Substitutions in an antibody Fv against a BlaI/MecI/CopY family regulator

The target is a BlaI/MecI/CopY family transcriptional regulator from an Acidimicrobiales bacterium.

Target sequence: MGALEKAVMDVVWTDGGWMAPGEVHALLASERGLAYTTVTTVMVRLFDKGRLERRKDGRAFAYHPTSTRTEWAAAQMDQALGAVVDRRSTLTHFLDRLDDADRTQIRRMLIAKEHS

Starting Fv, numbered sequentially along each chain: VH: DVQLQESGPSLVKPSQTLSLTCSVTGDDNRGNHSSWIRKFPGNRLEYMGYVNYRGSPQYNPSLKSRISITRDTSKNQYYLDLNSVTTEDTATYYCANDGGKYWGQGTLVTVSA VL: DIVLTQSPATLSVTPGNSVSLSCRASQSVGAMMHWYQQKSHESPRLLIKYAKLRESGIPSRFRGRGRGTRFRLSINSVETEDFGMYFCQQRKSRPVTFGGGTKLEIK

Predicted complex (target, then binder):
């Protein structure tokens, strides 16, 4: 995901509601000096990729993310795991990169799922 | 052209559940969130949480164990349940839509023995 | 939680004069700041979203500015219908929080 696409998704996820391109542009232009049409083009591209959904709002569209930030992150992790031949080694490397707090939390979550 | 109205009891006893309904009428082009906000005596506002158009809620962590926000799309209604209330939950309760563009008129709920 | 501090608590003004209301955040909220007006016996009314965008139907005499931790709402040539409470709201970090309000009253 390109840098501007990531910036747009971060704005939309933080807002949590439906956003028009002008609202996204107002947030991003204060930092990036972007043209309105550049923001609109990126939002249409994200819609075409299935990352945003949209509805008519007067004569324009308003956009909403198709998943939460955490849902998207989990899907990216699952996709990465599915693309490798050696899943066990991949998971071992991932767990080795976690700090102790995250590792402990994962252990607790796994135990909880076994008893639900 | 969008109207929201809160309904429910004006008096609730401590330890009971406060249940409110937000009824929405009018054309909602954005398929909007329903948020609940309360105003305490002394004019302090607290954002309680929301439910999005697909039914996914997000809650203020200070209320997480006590709050539920749900919706019924067939009735265009949104619901607030707040469990185990105390007198500190006495406030005017508002439902709101679309990031705060549309608000109900508010309903005062008093929690008293 | 991000604490929003509004000042002054009360602002007395003669109609026709201009005022500026302050909102300070305890940590950066970028431009994710909204402003509301609440008159007596009314619900809050959204004035400014994302620090500087006026909501539809809001008179141009209302102007927002700021970024990061310091925000202002300006009202140019205050009219009698402008008296009431004004609240800032940040939406950058959960939970969403409000400032304590500024009361705009007739001098």
């Amino acid at each position: 995901m390109g840098a501007l696409e990531k910036a747009v998704m971060d704005v939309v996820w933080t807002d949590g509601g439906w956003m028009a391109p002008g609202e996204v542009h107002a947030l991003l232009a204060s930092e990036r000096g972007l043209a309105y049409t550049t923001v609109t083009t990126v939002m249409v591209r994200l819609f075409d990729k299935g990352r945003l959904e949209r509805r008519k709002d007067g004569r324009a569209f308003a956009y909403h993310p198709t998943s939460t930030r955490t849902e998207w992150a989990a899907a990216q992790m699952d996709q990465a795991l599915g693309a490798v031949v050696d899943r066990r080694s991949t998971l071992t490397h991932f767990l080795d990169r976690l700090d102790d707090a995250d590792r402990t939390q994962i252990r607790r979550m796994l135990i909880a799922k076994e008893h639900s | 052209d969008v109207q929201l109205q809160e309904s429910g009891p004006s008096l609730v006893k401590p330890s009971q559940t406060l249940s409110l309904t937000c009824s929405v009428t009018g054309d909602d082009n954005r398929g909007n969130h329903s948020s609940w906000i309360r105003k305490f005596p002394g004019n302090r506002l607290e954002y309680m949480g929301y439910v999005n158009y697909r039914g996914s809620p997000q809650y203020n962590p200070s209320l997480k164990s006590r709050i539920s926000i749900t919706r019924d799309t067939s009735k265009n209604q949104y619901y607030l349940d707040l469990n185990s209330v105390t007198t500190e939950d006495t406030a005017t309760y508002y439902c709101a839509n679309d990031g705060g563009k549309y608000w109900g008129q508010g309903t005062l709920v008093t929690v008293s023995a | 939680d991000i604490v929003l501090t509004q000042s002054p608590a009360t602002l007395s003004v003669t109609p026709g004069n201009s005022v500026s209301l302050s909102c300070r955040a305890s940590q950066s909220v970028g431009a994710m700041m909204h402003w509301y007006q609440q008159k007596s016996h009314e619900s809050p009314r959204l004035l400014i979203k994302y620090a500087k965008l006026r909501e539809s139907g809001i008179p141009s005499r209302f102007r927002g500015r700021g970024r990061g931790t310091r925000f202002r709402l300006s009202i140019n040539s205050v009219e009698t219908e402008d008296f009431g409470m004004y609240f800032c709201q940040q939406r950058k970090s959960r939970p969403v929080t409000f400032g304590g309000g500024t009361k705009l009253e007739i001098k």

All structures and binding effects here are computed estimates, and none has been measured.

1. Q: VL Tyr50, in CDR-L2, hydrogen-bonds to target Asp15 and lies against Met19, Glu23 and Leu27. What does Tyr50→Lys do? A: Predicted affinity falls sharply from that of the starting design, our incumbent. No reliable pose emerges. Lysine complements the nearby acids but probably cannot replace the ring's broad packing.

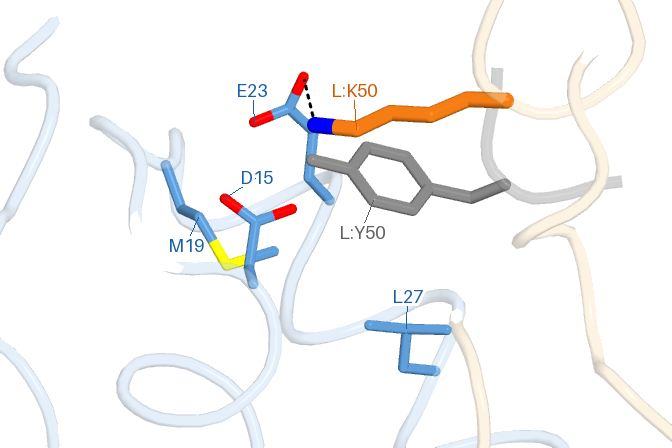
VL Tyr50→Lys near target Asp15, Met19, Glu23 and Leu27, with the old side chain gray, the new one orange and target residues blue. These views use one predicted model apiece and draw its polar contacts as dashes; the text counts only contacts that most of the models share.

2. Q: VH Gly31 (CDR-H1) hydrogen-bonds through its backbone to target Trp18, while VL Met32 (CDR-L1) contacts target Thr14, Asp15 and Leu27. How does VH Gly31→Gln with VL Met32→Ala fare? A: It is predicted to bind much more weakly, and its placement is uncertain. Lost methionine packing is a plausible cause, though the two effects cannot be separated.

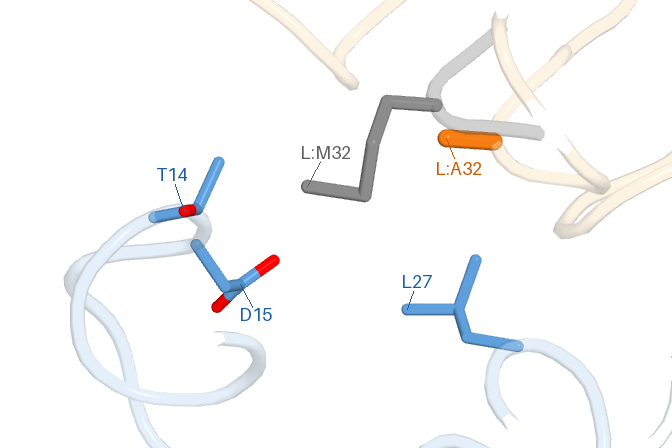
VL Met32→Ala near target Thr14, Asp15 and Leu27.

3. Q: VH Tyr53 (CDR-H2) hydrogen-bonds to target Glu53 and rests against it and His64. VL Leu53 (CDR-L2) covers target Glu23 and Ala26. What follows from VH Tyr53→Ala with VL Leu53→Gly? A: The pair is expected to reduce affinity greatly, leaving no dependable pose. Both remove contact surface, and either could be responsible.

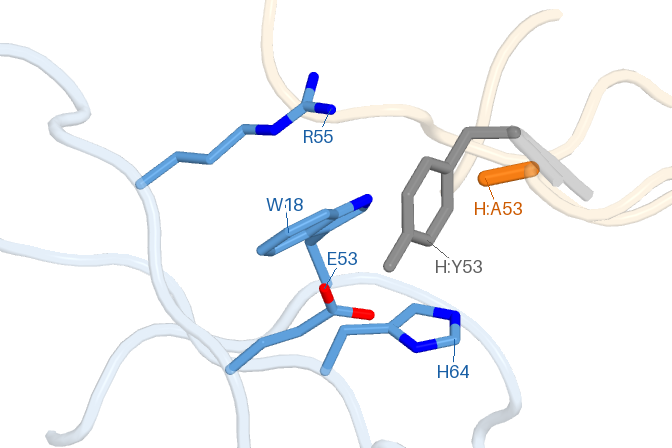
VH Tyr53→Ala, overlaid on the earlier pose, with target Trp18, Glu53, Arg55 and His64.

4. Q: VL Lys92, in CDR-L3, only grazes target Thr14. What about Lys92→Tyr? A: Predicted affinity decreases steeply, and the complex cannot be modelled with confidence. So light a contact does not explain this, although a bulky ring may fit poorly here.

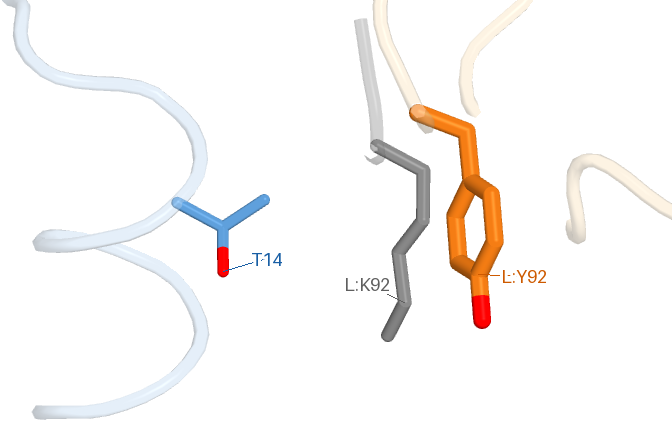
VL Lys92→Tyr beside target Thr14.

5. Q: VL Leu53 sits against the target helix at Glu23 and Ala26. What does Leu53→Phe bring? A: This is expected to be a far weaker binder, with no trustworthy pose. A rigid aromatic ring may be too large for the space leucine fills.

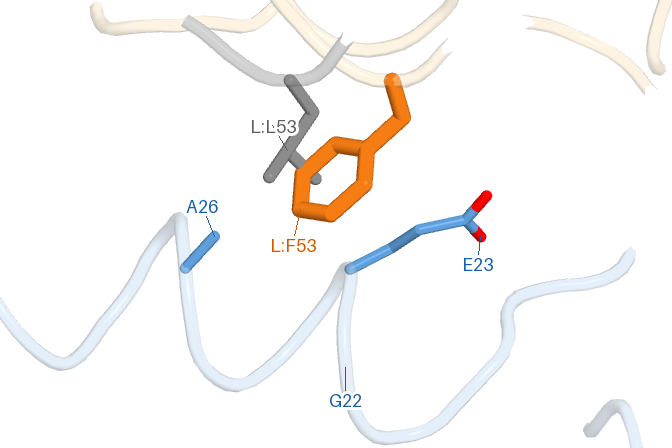
VL Leu53→Phe near target Gly22, Glu23 and Ala26.

6. Q: VH Asp98, in CDR-H3, makes no consistent contact with the target. What happens with Asp98→Phe? A: Predicted affinity rises, and this design becomes the incumbent. Phe98 lies on target Asp15, Gly16 and Gly17, and VL Arg94 gains a hydrogen bond to the Asp15 backbone. Glycines leave backbone exposed for a ring to cover, and removing a negative charge near Asp15 may also help.

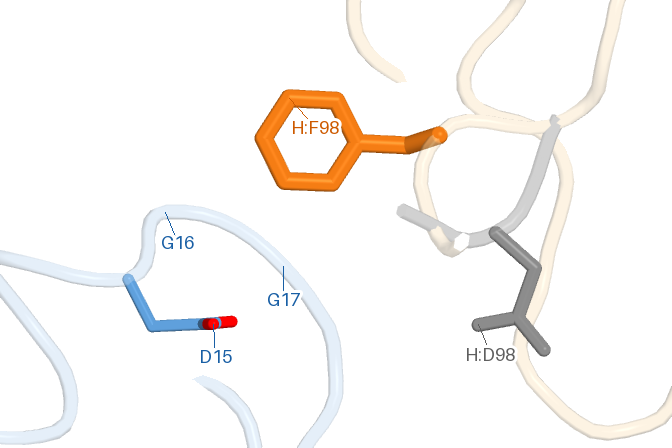
VH Asp98→Phe with target Asp15, Gly16 and Gly17.

7. Q: VL Ala31, in CDR-L1, brushes target Leu27. How does Ala31→Thr compare? A: The design is predicted to bind far more weakly than the incumbent. With no reliable pose to inspect, crowding by the branched side chain is only a guess.

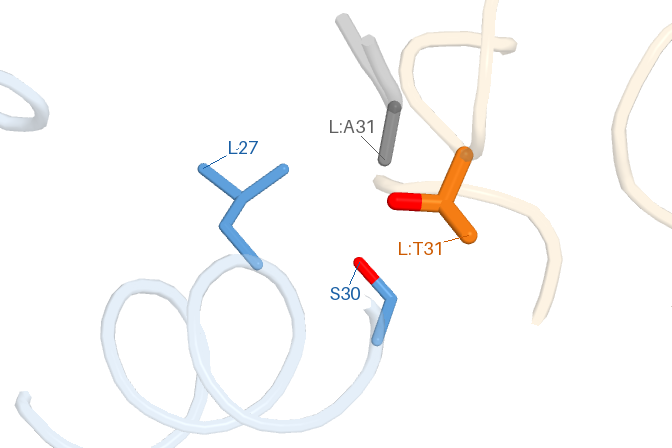
VL Ala31→Thr near target Leu27 and Ser30.

8. Q: VL Lys92 still has only marginal contact with target Thr14. What does Lys92→Leu do? A: Predicted affinity falls a long way. Leucine makes equally little contact, while VH His33 and VL Arg94 lose their hydrogen bonds to the backbone of target Gly16 and Asp15, respectively. A bulky hydrophobic group here may disturb how the Fv meets that loop.

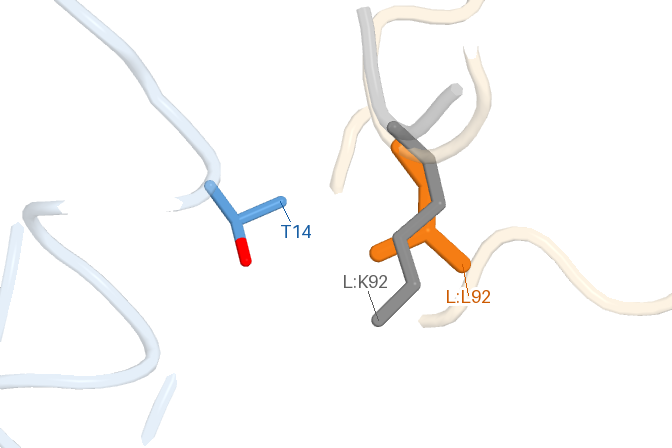
VL Lys92→Leu beside target Thr14.

9. Q: VH Arg30 (CDR-H1) forms salt bridges with target Glu23 and Asp57, and both packs against and hydrogen-bonds to Trp18. VH Phe98 covers target Asp15 to Gly17. What of Arg30→Thr with Phe98→Ser? A: Together they are expected to reduce affinity severely. Neither new residue keeps a stable contact, and VL Arg94 loses its bonds to the backbone of target Thr14 and Asp15. Both side chains are probably too short to reach.

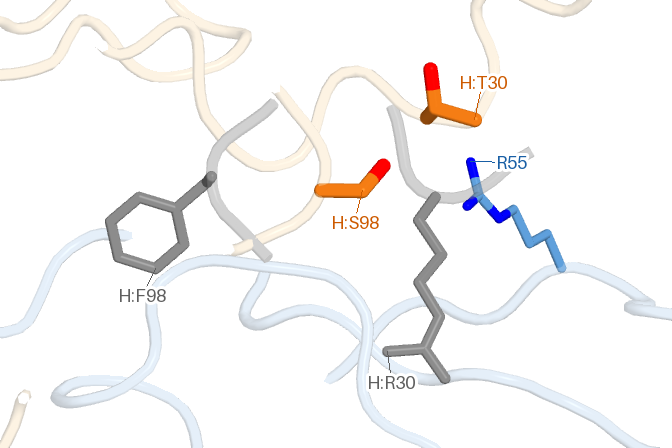
VH Arg30→Thr and Phe98→Ser, with the old binder overlaid on the new pose and target Arg55 drawn.

10. Q: VL Leu53 still contacts target Glu23 and Ala26. How does Leu53→Phe behave now that VH Phe98 is present? A: Again predicted affinity decreases sharply, and the pose is uncertain. The same result in two backgrounds suggests a local problem with fit.

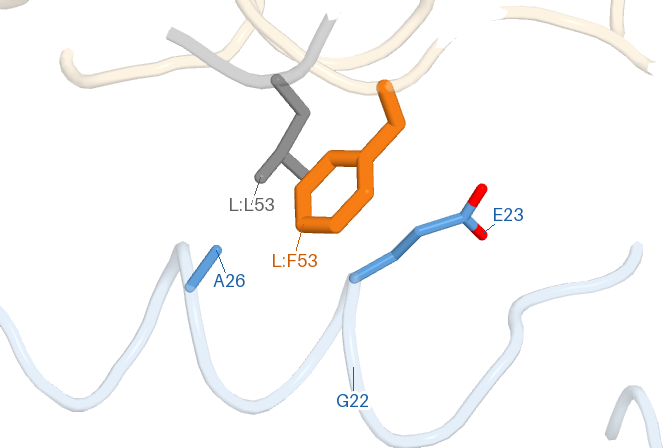
VL Leu53→Phe beside target Gly22, Glu23 and Ala26.

11. Q: VH Arg30 engages target Trp18, Glu23 and Asp57, and VH Phe98 covers target Asp15 to Gly17. What about Arg30→Tyr with Phe98→Asn? A: A weaker binder is expected. Tyr30 finds no lasting partner, Asn98 touches only Gly17, and VL Arg94 loses its bond to target Asp15. VH Gly31, Asn32 and His33 gain contacts with target Trp18, Arg55 and Gly16, respectively, which may cushion the loss.

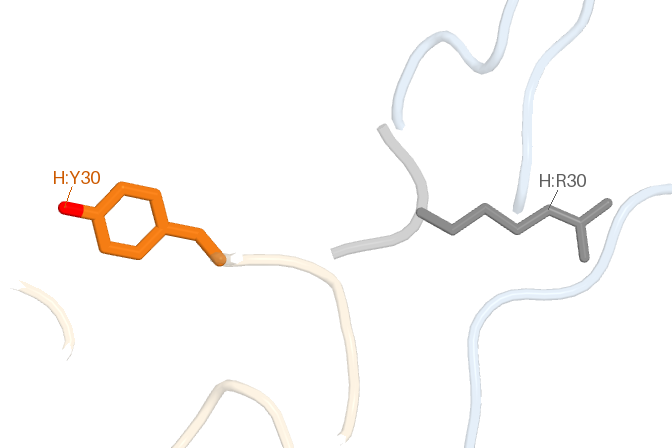
VH Arg30→Tyr, with the old binder overlaid on the new pose and no target residue close enough to draw.

12. Q: VH Asn32 (CDR-H1) has no steady partner in the incumbent, and VL Met32 contacts target Thr14, Asp15 and Leu27. What comes of VH Asn32→Asp with VL Met32→Phe? A: The design is predicted to bind more tightly and becomes the incumbent. Asp32 forms a salt bridge with target Arg55, while Phe32 keeps methionine's contacts and adds Val11. VH Arg30 lets go of target Trp18, to which VH Gly31 now hydrogen-bonds. Charge pairing, fuller hydrophobic packing or both could explain the gain.

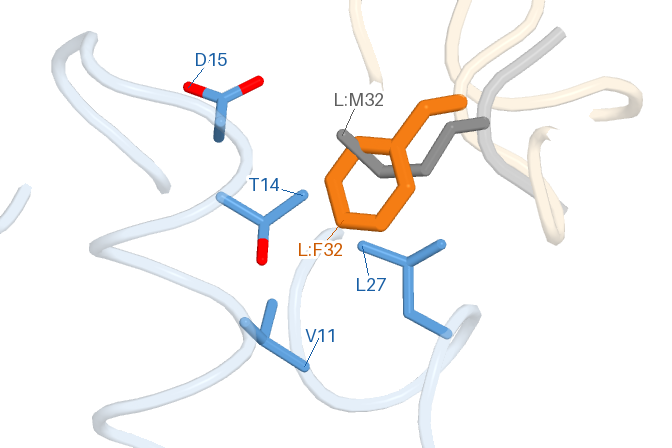
VL Met32→Phe with target Val11, Thr14, Asp15 and Leu27.

13. Q: VH His33 (CDR-H1) hydrogen-bonds to target His64 and the Gly16 backbone. VH Tyr53 bonds to target Glu53 and packs against it, Trp18 and His64. What do His33→Asp and Tyr53→Val do? A: Predicted affinity is about unchanged, so the incumbent stays. Asp33 keeps only the His64 bond, Val53 scarcely reaches the target, and VH Gly31 loses its bond to Trp18. The contacts do not explain why these losses cost so little.

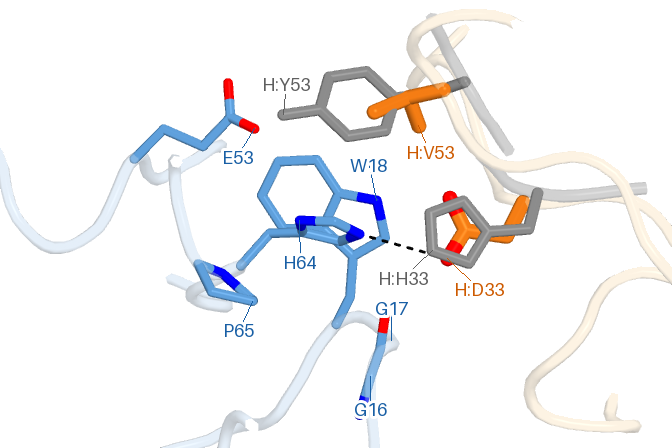
VH His33→Asp and Tyr53→Val with target Gly16, Gly17, Trp18, Glu53, His64 and Pro65.

14. Q: The VH Gly31 backbone hydrogen-bonds to target Trp18 and Arg55, and VL Arg91 (CDR-L3) skims target Thr14 and Asp15. How does VH Gly31→Ala with VL Arg91→Lys fare? A: It is predicted to bind about as tightly as the incumbent, which remains. Ala31 keeps both backbone bonds, and Lys91 grazes Thr14. Preserving those bonds and the positive charge probably leaves little to change.

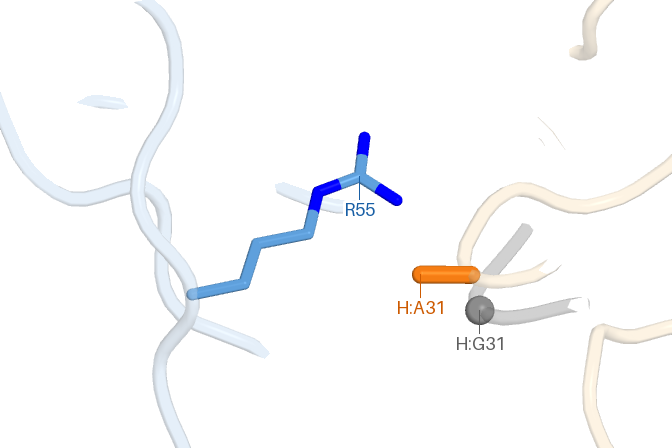
VH Gly31→Ala beside target Arg55.

15. Q: VH Gly31 has those same backbone bonds, and VL Ala31 lightly touches target Leu27. What about VH Gly31→Arg with VL Ala31→Gly? A: Predicted affinity increases, giving a new incumbent. Arg31 gives up the Arg55 bond but keeps the one to Trp18, lies against that residue and forms a salt bridge with target Glu53. VL Gly31 still just brushes Leu27. Arginine's reach and charge offer a likely explanation, though neither substitution is tested alone.

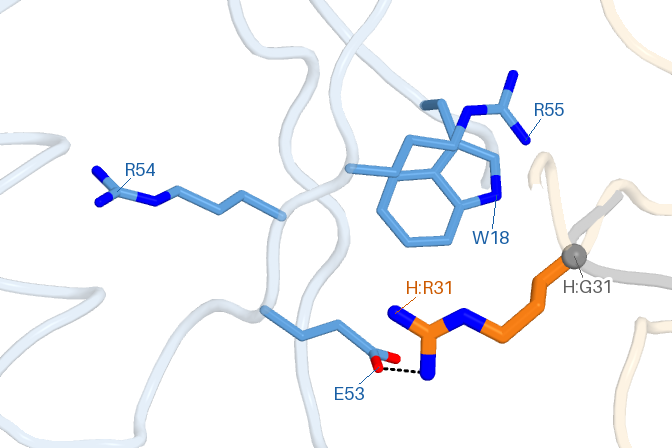
VH Gly31→Arg with target Trp18, Glu53, Arg54 and Arg55.

16. Q: VH Tyr53 hydrogen-bonds to target Glu53 and rests on His64, while VL Lys92 now packs against target Thr14. What follows from VH Tyr53→His with VL Lys92→Gly? A: Predicted affinity holds roughly level, and the incumbent stays. His53 keeps tyrosine's contacts and adds target Trp18, Gly92 hardly meets Thr14, and VL Lys49 loses its packing against target Glu23. Histidine probably serves as another polar ring, and VL position 92 seems to accept losing its side chain more readily than gaining a hydrophobic one.

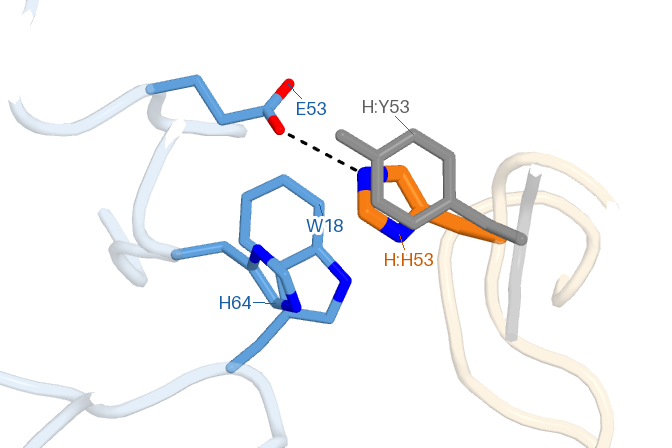
VH Tyr53→His with target Trp18, Glu53 and His64.

The best overall is design 15, predicted to bind far more tightly than the start, with a confidently modelled interface. It carries VH Gly31→Arg, Asn32→Asp and Asp98→Phe, plus VL Ala31→Gly and Met32→Phe.

Final sequence: VH: DVQLQESGPSLVKPSQTLSLTCSVTGDDNRRDHSSWIRKFPGNRLEYMGYVNYRGSPQYNPSLKSRISITRDTSKNQYYLDLNSVTTEDTATYYCANFGGKYWGQGTLVTVSA VL: DIVLTQSPATLSVTPGNSVSLSCRASQSVGGFMHWYQQKSHESPRLLIKYAKLRESGIPSRFRGRGRGTRFRLSINSVETEDFGMYFCQQRKSRPVTFGGGTKLEIK

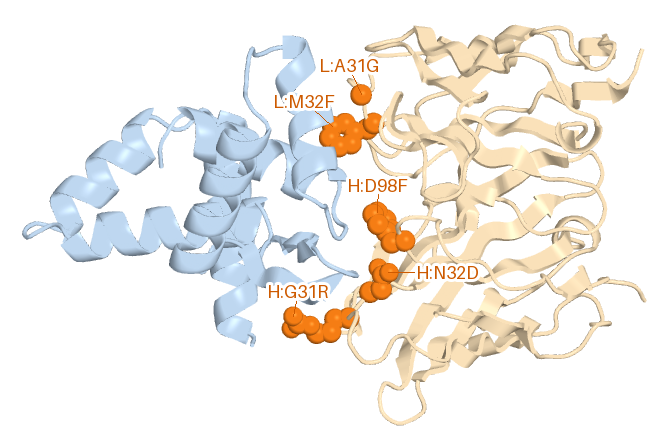
The final complex, with the target pale blue, the binder pale orange and side chains that differ from the start as orange spheres.

What does this target want? The predictions favor aromatic rings at VH 98, over target Gly16 and Gly17; at VL 32, against target Val11, Thr14, Asp15 and Leu27; and at VL 50, where tyrosine both packs and hydrogen-bonds to target Asp15. They favor leucine at VL 53 and a very small residue at VL 31.

Around this core, positive side chains meet the target's acids in the final model: VH Arg31 pairs with Glu53, VL Arg91 with Asp15, and the framework residues VL Lys49 and Arg67 with Glu23 and Glu31. VH His33 and Tyr53 add hydrogen bonds but appear replaceable. The earlier salt bridges of VH Arg30 and Asp32 are not among the final contacts, so their importance is less certain.

The predictions argue against lysine at VL 50, phenylalanine at VL 53, threonine at VL 31, and leucine or tyrosine at VL 92. Shrinking VL 32, VL 53 or VH 98 also looks risky, though that evidence comes from paired substitutions.